A methionine sits in the middle of this site, on a target helix where the binder's first and fourth helices come together. Around it lie hydrophobic and aromatic side chains, with charged residues off to one side. Our target is an HTH araC/xylS-type domain-containing protein from Acinetobacter, and our binder is an 85-residue minibinder.

Here is the target: MDFIELRLDYLHQHPADQSSLQQLAERVNLTERTLARYSQKELGMSLHEWRQRLKVMQAMSLLNAAHSVESIAFDLGYANASAFINMFKRWMGSTPDQFRKRYTVNE

And here is the starting design: SKYSAREIVDIIESYLLTPGPSEEAKRELRELIFSVLPESEREEVLRKARKLARKLKKSKSPEEKRRIIDEMLMLGVYIFVAAMQ

The predicted pose of the binder on its target:
């Protein structure tokens, strides 16, 4: 089993997972150093950076389901709503509330 | 539409955000694209998704891989937004 595929399946099913690199490495029977090296080789970025992109997609799904911005931030493992809002705006160009108003509430 | 928002994200992530997607993931993404995008865009968007997947598999540069993954994310966002309209 490709370790990237294992990582995607797990994180896909556990969006709030805040596992350290050590815990993730143990899950796939690798050292932290080896997992970090594979991440750079396969993704060109750290697992943390990659998880951030995954969270963008997951946030859009949750926003469509009428969850509060605070609840979404918690579900995705952010310390507070502001941290989530800043991440979302950086990637999407709008706040989560602006995105929801434009694309989800009316239809 | 015929898809929930969670189903759409699952399909997109399984193909665009997974190196070496399964044959099922390929089939599901094609069906999604053809279900939610205008006829004039379907083949072009599918071709772009396939091209990005091939480039990621063949890339040896971390900088290029990062750029490709970011393009894949933006393509996924495009498909999701189209599906919600």
């Amino acid at each position: 089993m490709d370790f990237i595929e294992l990582r995607l399946d797990y994180l896909h099913q556990h969006p709030a997972d805040q596992s350290s690199l050590q815990q993730l490495a143990e899950r796939v029977n690798l050292t932290e150093r080896t997992l970090a090296r594979y991440s750079q080789k396969e993704l060109g970025m750290s697992l943390h950076e990659w998880r951030q992109r995954l969270k963008v997609m997951q946030a859009m799904s949750l926003l469509n389901a009428a969850h509060s911005v605070e609840s979404i931030a918690f579900d995705l493992g952010y310390a507070n709503a502001s941290a989530f809002i800043n991440m979302f705006k950086r990637w999407m160009g709008s706040t989560p509330d602006q995105f929801r108003k434009r694309y989800t509430v009316n239809e | 539409s015929k898809y929930s928002a969670r189903e759409i994200v699952d399909i997109i992530e399984s193909y665009l955000l997974t190196p070496g997607p399964s044959e099922e993931a390929k089939r599901e993404l094609r069906e999604l694209i053809f279900s939610v995008l205008p006829e004039s865009e379907r083949e072009e968007v599918l071709r772009k998704a396939r091209k990005l997947a091939r480039k990621l598999k063949k890339s040896k540069s971390p900088e290029e891989k990062r750029r490709i993954i970011d393009e894949m994310l933006m393509l996924g966002v495009y498909i999701f937004v189209a599906a919600m309209q």

Every structure and outcome here is computed, and none has been confirmed by experiment.

That methionine is the target's M57. Binder helix 1 meets it with V9, I12 and E13, and helix 4 with L73. Helix 4 stretches from the target's E49 and R53 across to its F99 and Y103. We compare each variant with the best design so far, which we call the reference.

We begin with P19->R + V81->L, which ranks far worse. In the reference, the binder's loop residue P19 grazes target E5 and L43, while V81 in helix 4 rests against target F99 and Y103. The variant cannot be placed on the target with confidence. A loosened loop or a crowded aromatic patch could be responsible, but we cannot separate them.

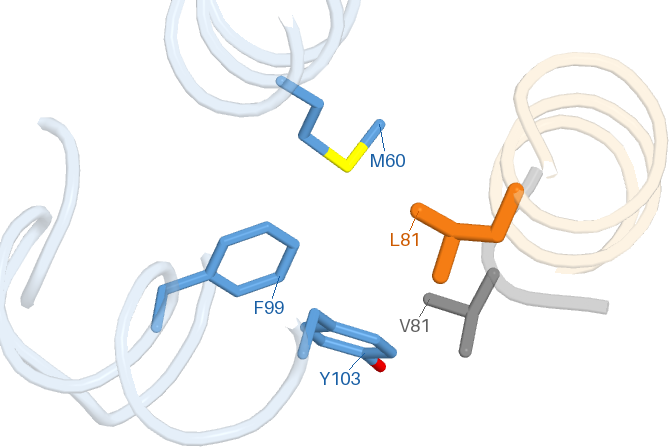
V81->L, with the old side chain in gray, the new one in orange, and target M60, F99 and Y103 in blue. Only one of the repeated predictions is pictured each time, with dashes for its possible hydrogen bonds; the text goes by what most predictions agree on, which may be fewer bonds.

V77->A comes out behind in the prediction. This helix 4 position touches target M60 and M92 with either side chain, although elsewhere binder E13 loses target L54. Alanine probably fills the space between those methionines less completely than valine.

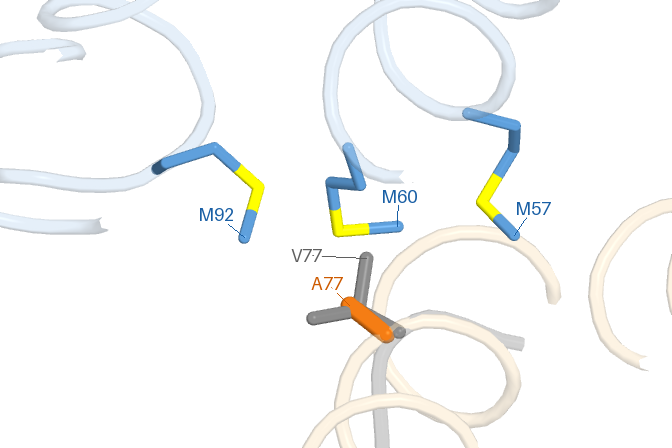
V77->A beside target M57, M60 and M92.

D10->E + K65->V is predicted to be very damaging. D10, in helix 1, only brushes target H12, and glutamate finds no lasting partner. K65, in helix 4, lies along target K41, E42, L43 and G44, whereas valine reaches only L43 and G44. Losing a long, positive side chain beside an acidic residue may matter, though neither substitution is isolated.

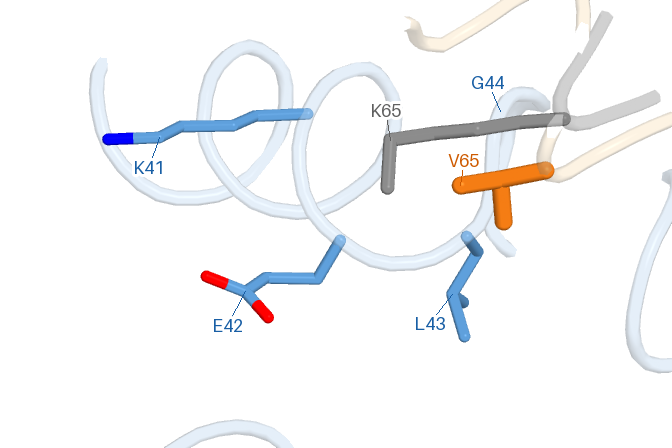
K65->V with target K41, E42, L43 and G44.

With L73->F + F80->V, the design comes out ahead in the prediction. Both positions are in helix 4. The ring at 73 keeps leucine's contacts with target R53, M57 and W91 and adds V56, while the smaller residue at 80 keeps target M60 and gives up S61. Elsewhere binder M84 gains target F99, and binder V9, K65 and D70 lose target S61, L43 and W91, respectively. Phenylalanine plausibly fills the hydrophobic hollow by W91 better, but the credit belongs to the pair. We carry both forward as the reference.

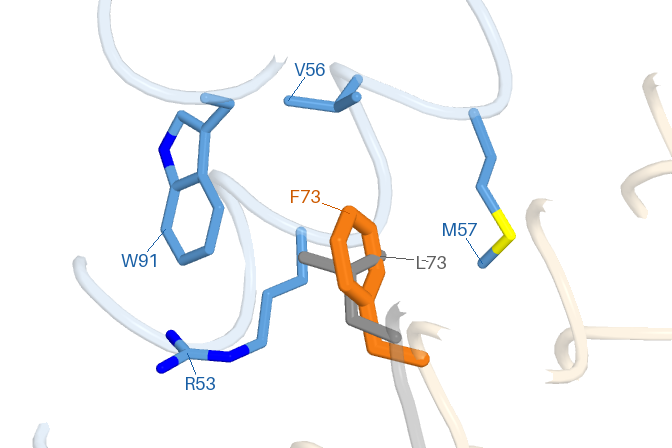
L73->F among target R53, V56, M57 and W91.

R6->K ranks about the same, so the reference stands. The helix 1 arginine leans on target P15, lysine makes no steady contact, and binder L17 loses target L54. Those contacts seem to contribute little.

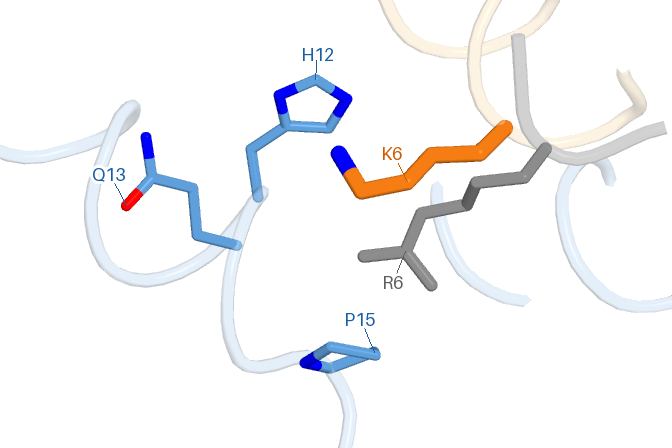
R6->K near target H12, Q13 and P15.

R66->I + M84->F is predicted to bind far worse. Early in helix 4, R66 forms a salt bridge with target E49, hydrogen bonds to the G44 backbone, and lies against G44 and M45. At the helix's other end, M84 touches target N64 and F99. The variant has no reliable pose. Isoleucine can supply neither of arginine's polar interactions, which is a likely cost, though the ring at 84 may also contribute.

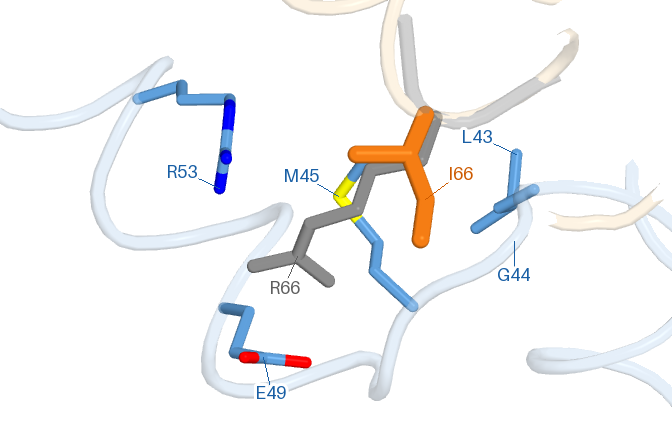
R66->I, with the variant laid onto the earlier design's pose, beside target G44, M45, E49 and R53.

K55->R is predicted to be tolerated, with essentially no change, and is not kept. This position is in helix 3, where neither side chain holds a contact with the target. Exchanging one positive residue for another there presumably leaves the interface alone.

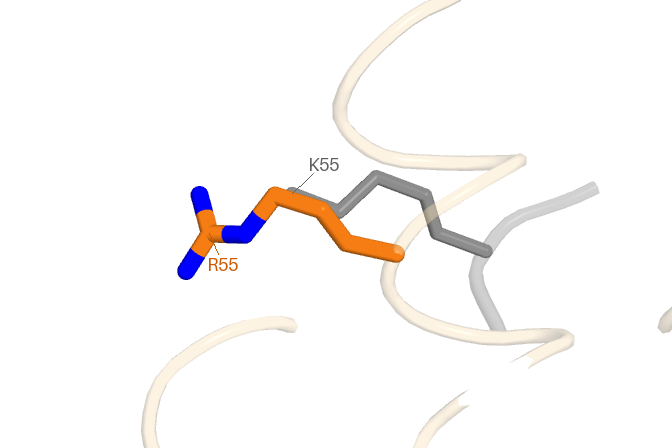
K55->R, with no target residue close enough to be drawn.

For M84->E, the ranking is worse. Glutamate gains a hydrogen bond to target N64 but gives up methionine's contact with F99, and binder L17 loses target L54. A new hydrogen bond need not be a net gain: a charged group is costly to take out of water, and it probably suits this aromatic patch less well than methionine.

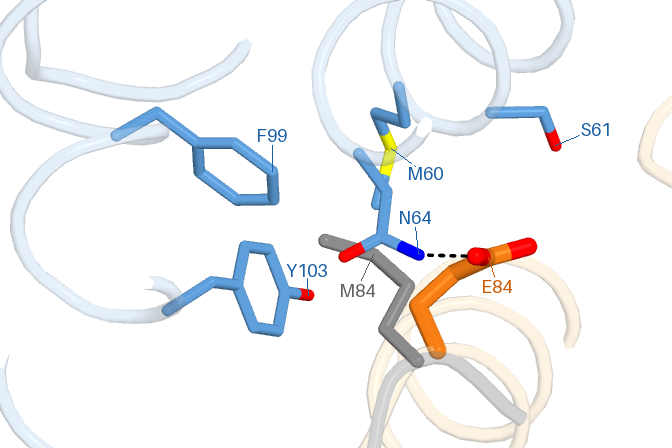
M84->E with target M60, S61, N64, F99 and Y103.

V9->M + P19->A comes out far behind in the prediction. Binder V9 sits against target M57 and Q58, and methionine keeps only M57. In the loop, alanine loses proline's faint contacts with target M1, L8, E42 and L43. Binder D10 gains a hydrogen bond to target H12, but binder I12 leaves M57, and binder E13 and L17 leave target L54. This suggests that helix 1 shifts, whether from extra length at 9 or from the altered loop.

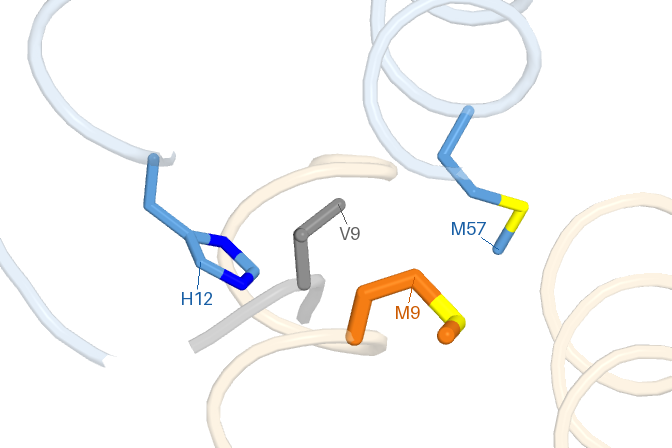
V9->M, with the old binder laid onto the new pose, beside target H12 and M57.

E13->A is predicted to be advantageous. In the reference, this helix 1 glutamate touches target L54 and hydrogen bonds to Q58. Alanine only skims target H12, P15 and L54, while binder A5 gains target L62. The local contacts alone do not explain the gain; perhaps removing a bulky, charged group lets the helix settle more comfortably. The substitution joins the reference.

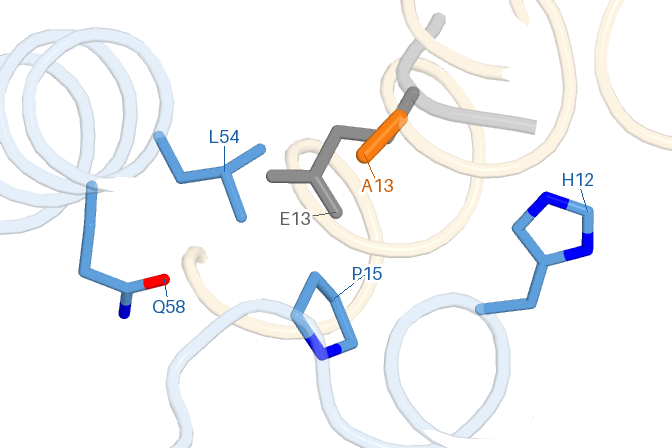
E13->A facing target H12, P15, L54 and Q58.

R6->M + D70->G ranks worse. Where R6 now merely brushes target Q13 and H14, methionine settles against Q58 and L62. Binder A5 gains a backbone hydrogen bond to target S61, and target M57 gains binder L17 but loses binder V80. In helix 4, glycine removes D70's salt bridge with target R53. That loss, along with glycine's tendency to weaken helices, may outweigh the new contacts, though the pair leaves this open.

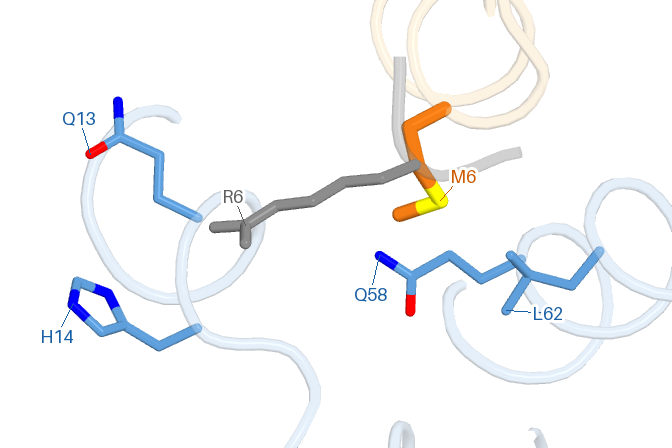
R6->M with target Q13, H14, Q58 and L62.

A13->G + T18->I comes out level in the prediction and is not kept. Glycine retains light contact with target P15 and L54. In the loop, threonine grazes target L8 and H12, whereas isoleucine packs against H12 and W50. Better packing might offset a less stable helix, or both substitutions might be neutral.

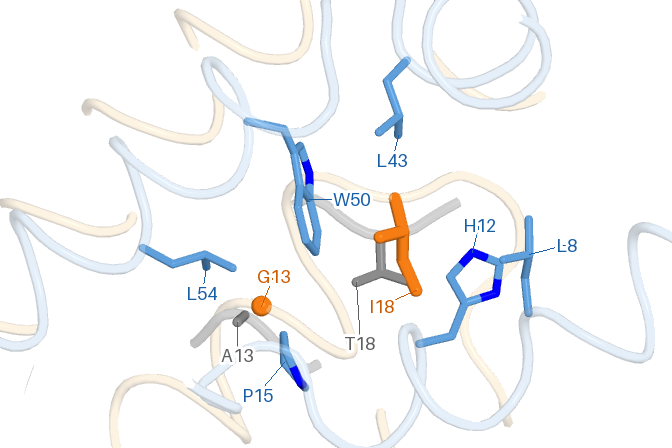
A13->G + T18->I near target L8, H12, P15, W50 and L54.

D70->N leaves the ranking about where it is, and we keep the aspartate. Its salt bridge with target R53 becomes a hydrogen bond, and binder R66 loses its bond to the target G44 backbone. Apparently a neutral polar partner for R53 serves about as well as a charged one.

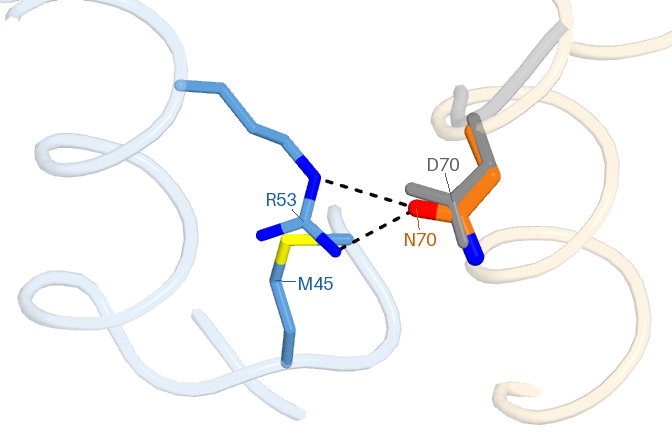
D70->N beside target M45 and R53.

The variant V9->L + I12->Y is predicted to bind much worse. Both original helix 1 residues rest on target M57. Leucine keeps M57 and trades target Q58 for H12, while tyrosine finds no stable contact. Binder A5 loses target L62, binder D10 bonds to target H12, and binder L17 reaches target R7 and L8. The larger side chains seem to displace the helix, although we cannot assign that to either alone.

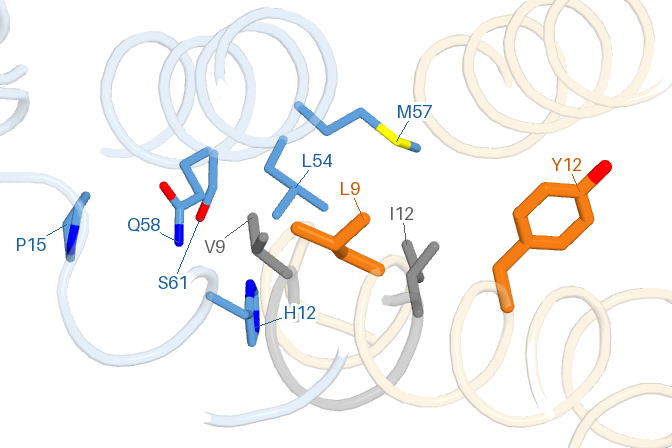
V9->L + I12->Y with target H12, L54, M57 and Q58.

L17->A ranks far worse. At the end of helix 1, leucine lies against target W50 and hydrogen bonds to it through the binder's backbone. Alanine loses both interactions and just grazes target R7. Binder D10 picks up target H12, while binder A5 and V80 lose target L62 and M57, respectively. Alanine has the same backbone, so the leucine side chain probably holds this segment where the bond can form.

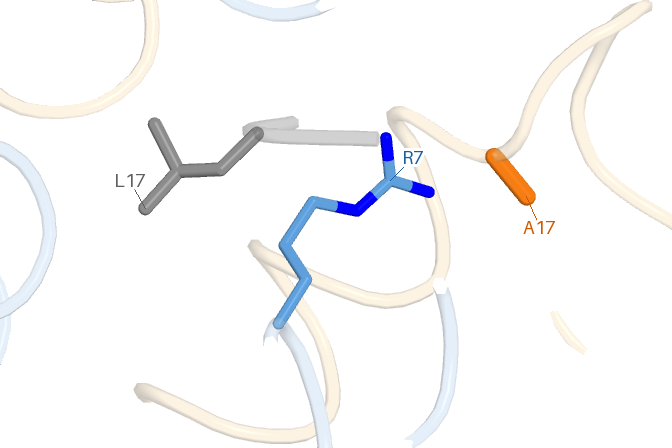
L17->A, with the old binder laid onto the new pose, near target R7.

A13->F + R66->E is predicted to be severely damaging. No trustworthy pose emerges, so we reason from the old contacts. A large ring replaces the alanine close to target H12, P15 and L54, and a negative charge replaces the arginine paired with target E49. Crowding, repulsion or both could account for the result.

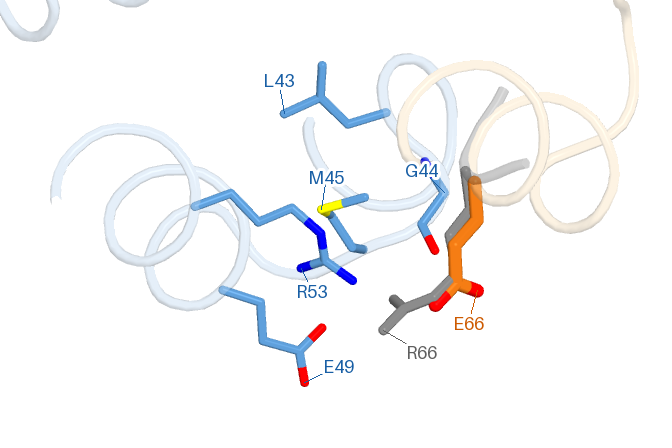
R66->E with target G44, M45, E49 and R53.

R66->I on its own falls far behind in the prediction. Again the binder cannot be confidently placed, and here a single substitution is enough. Although the arginine sits near the like charge of target R53, its salt bridge with E49 and its reach to G44 and M45 appear to more than compensate. Losing it could also account for the earlier pairs that changed position 66, without showing that their other substitutions are harmless.

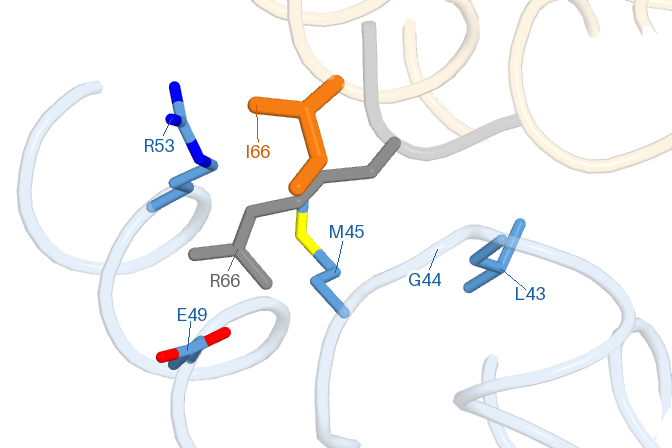
R66->I beside target L43, G44, M45, E49 and R53.

The best design overall therefore carries E13->A + L73->F + F80->V. It ranks far better than the start, and its interface is predicted with confidence.

Here is its sequence: SKYSAREIVDIIASYLLTPGPSEEAKRELRELIFSVLPESEREEVLRKARKLARKLKKSKSPEEKRRIIDEMFMLGVYIVVAAMQ

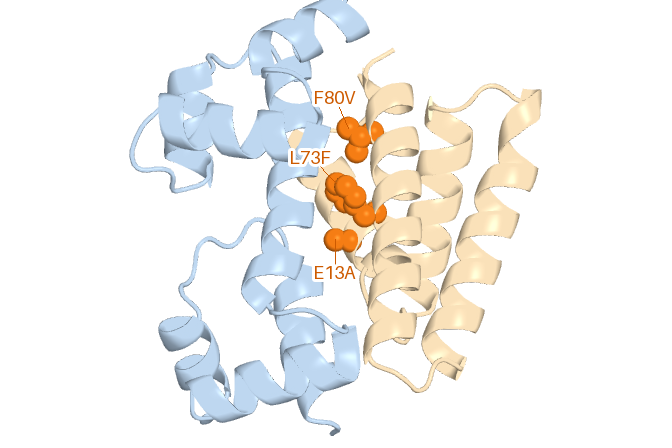
The whole final complex, with the target in pale blue, the binder in pale orange, and side chains that differ from the start as orange spheres.

So what does this target want? Along binder helix 4, the predictions favor arginine at 66 facing target E49, and aspartate or asparagine at 70 facing target R53. They favor a hydrophobic face beyond that: phenylalanine at 73 by target M57 and W91, paired with valine at 80; valine over alanine at 77 against target M60; and binder V81 and M84 at the aromatic patch of target F99 and Y103.

Along helix 1, they favor keeping V9 and I12 against target M57, a small residue at 13, and leucine at 17 against target W50. They argue against replacing R66, trimming L17 or V77, and putting an acid at 84. Less certainly, since the evidence comes from paired substitutions, they also argue against adding bulk at 9 and 12, where the binder meets that central methionine.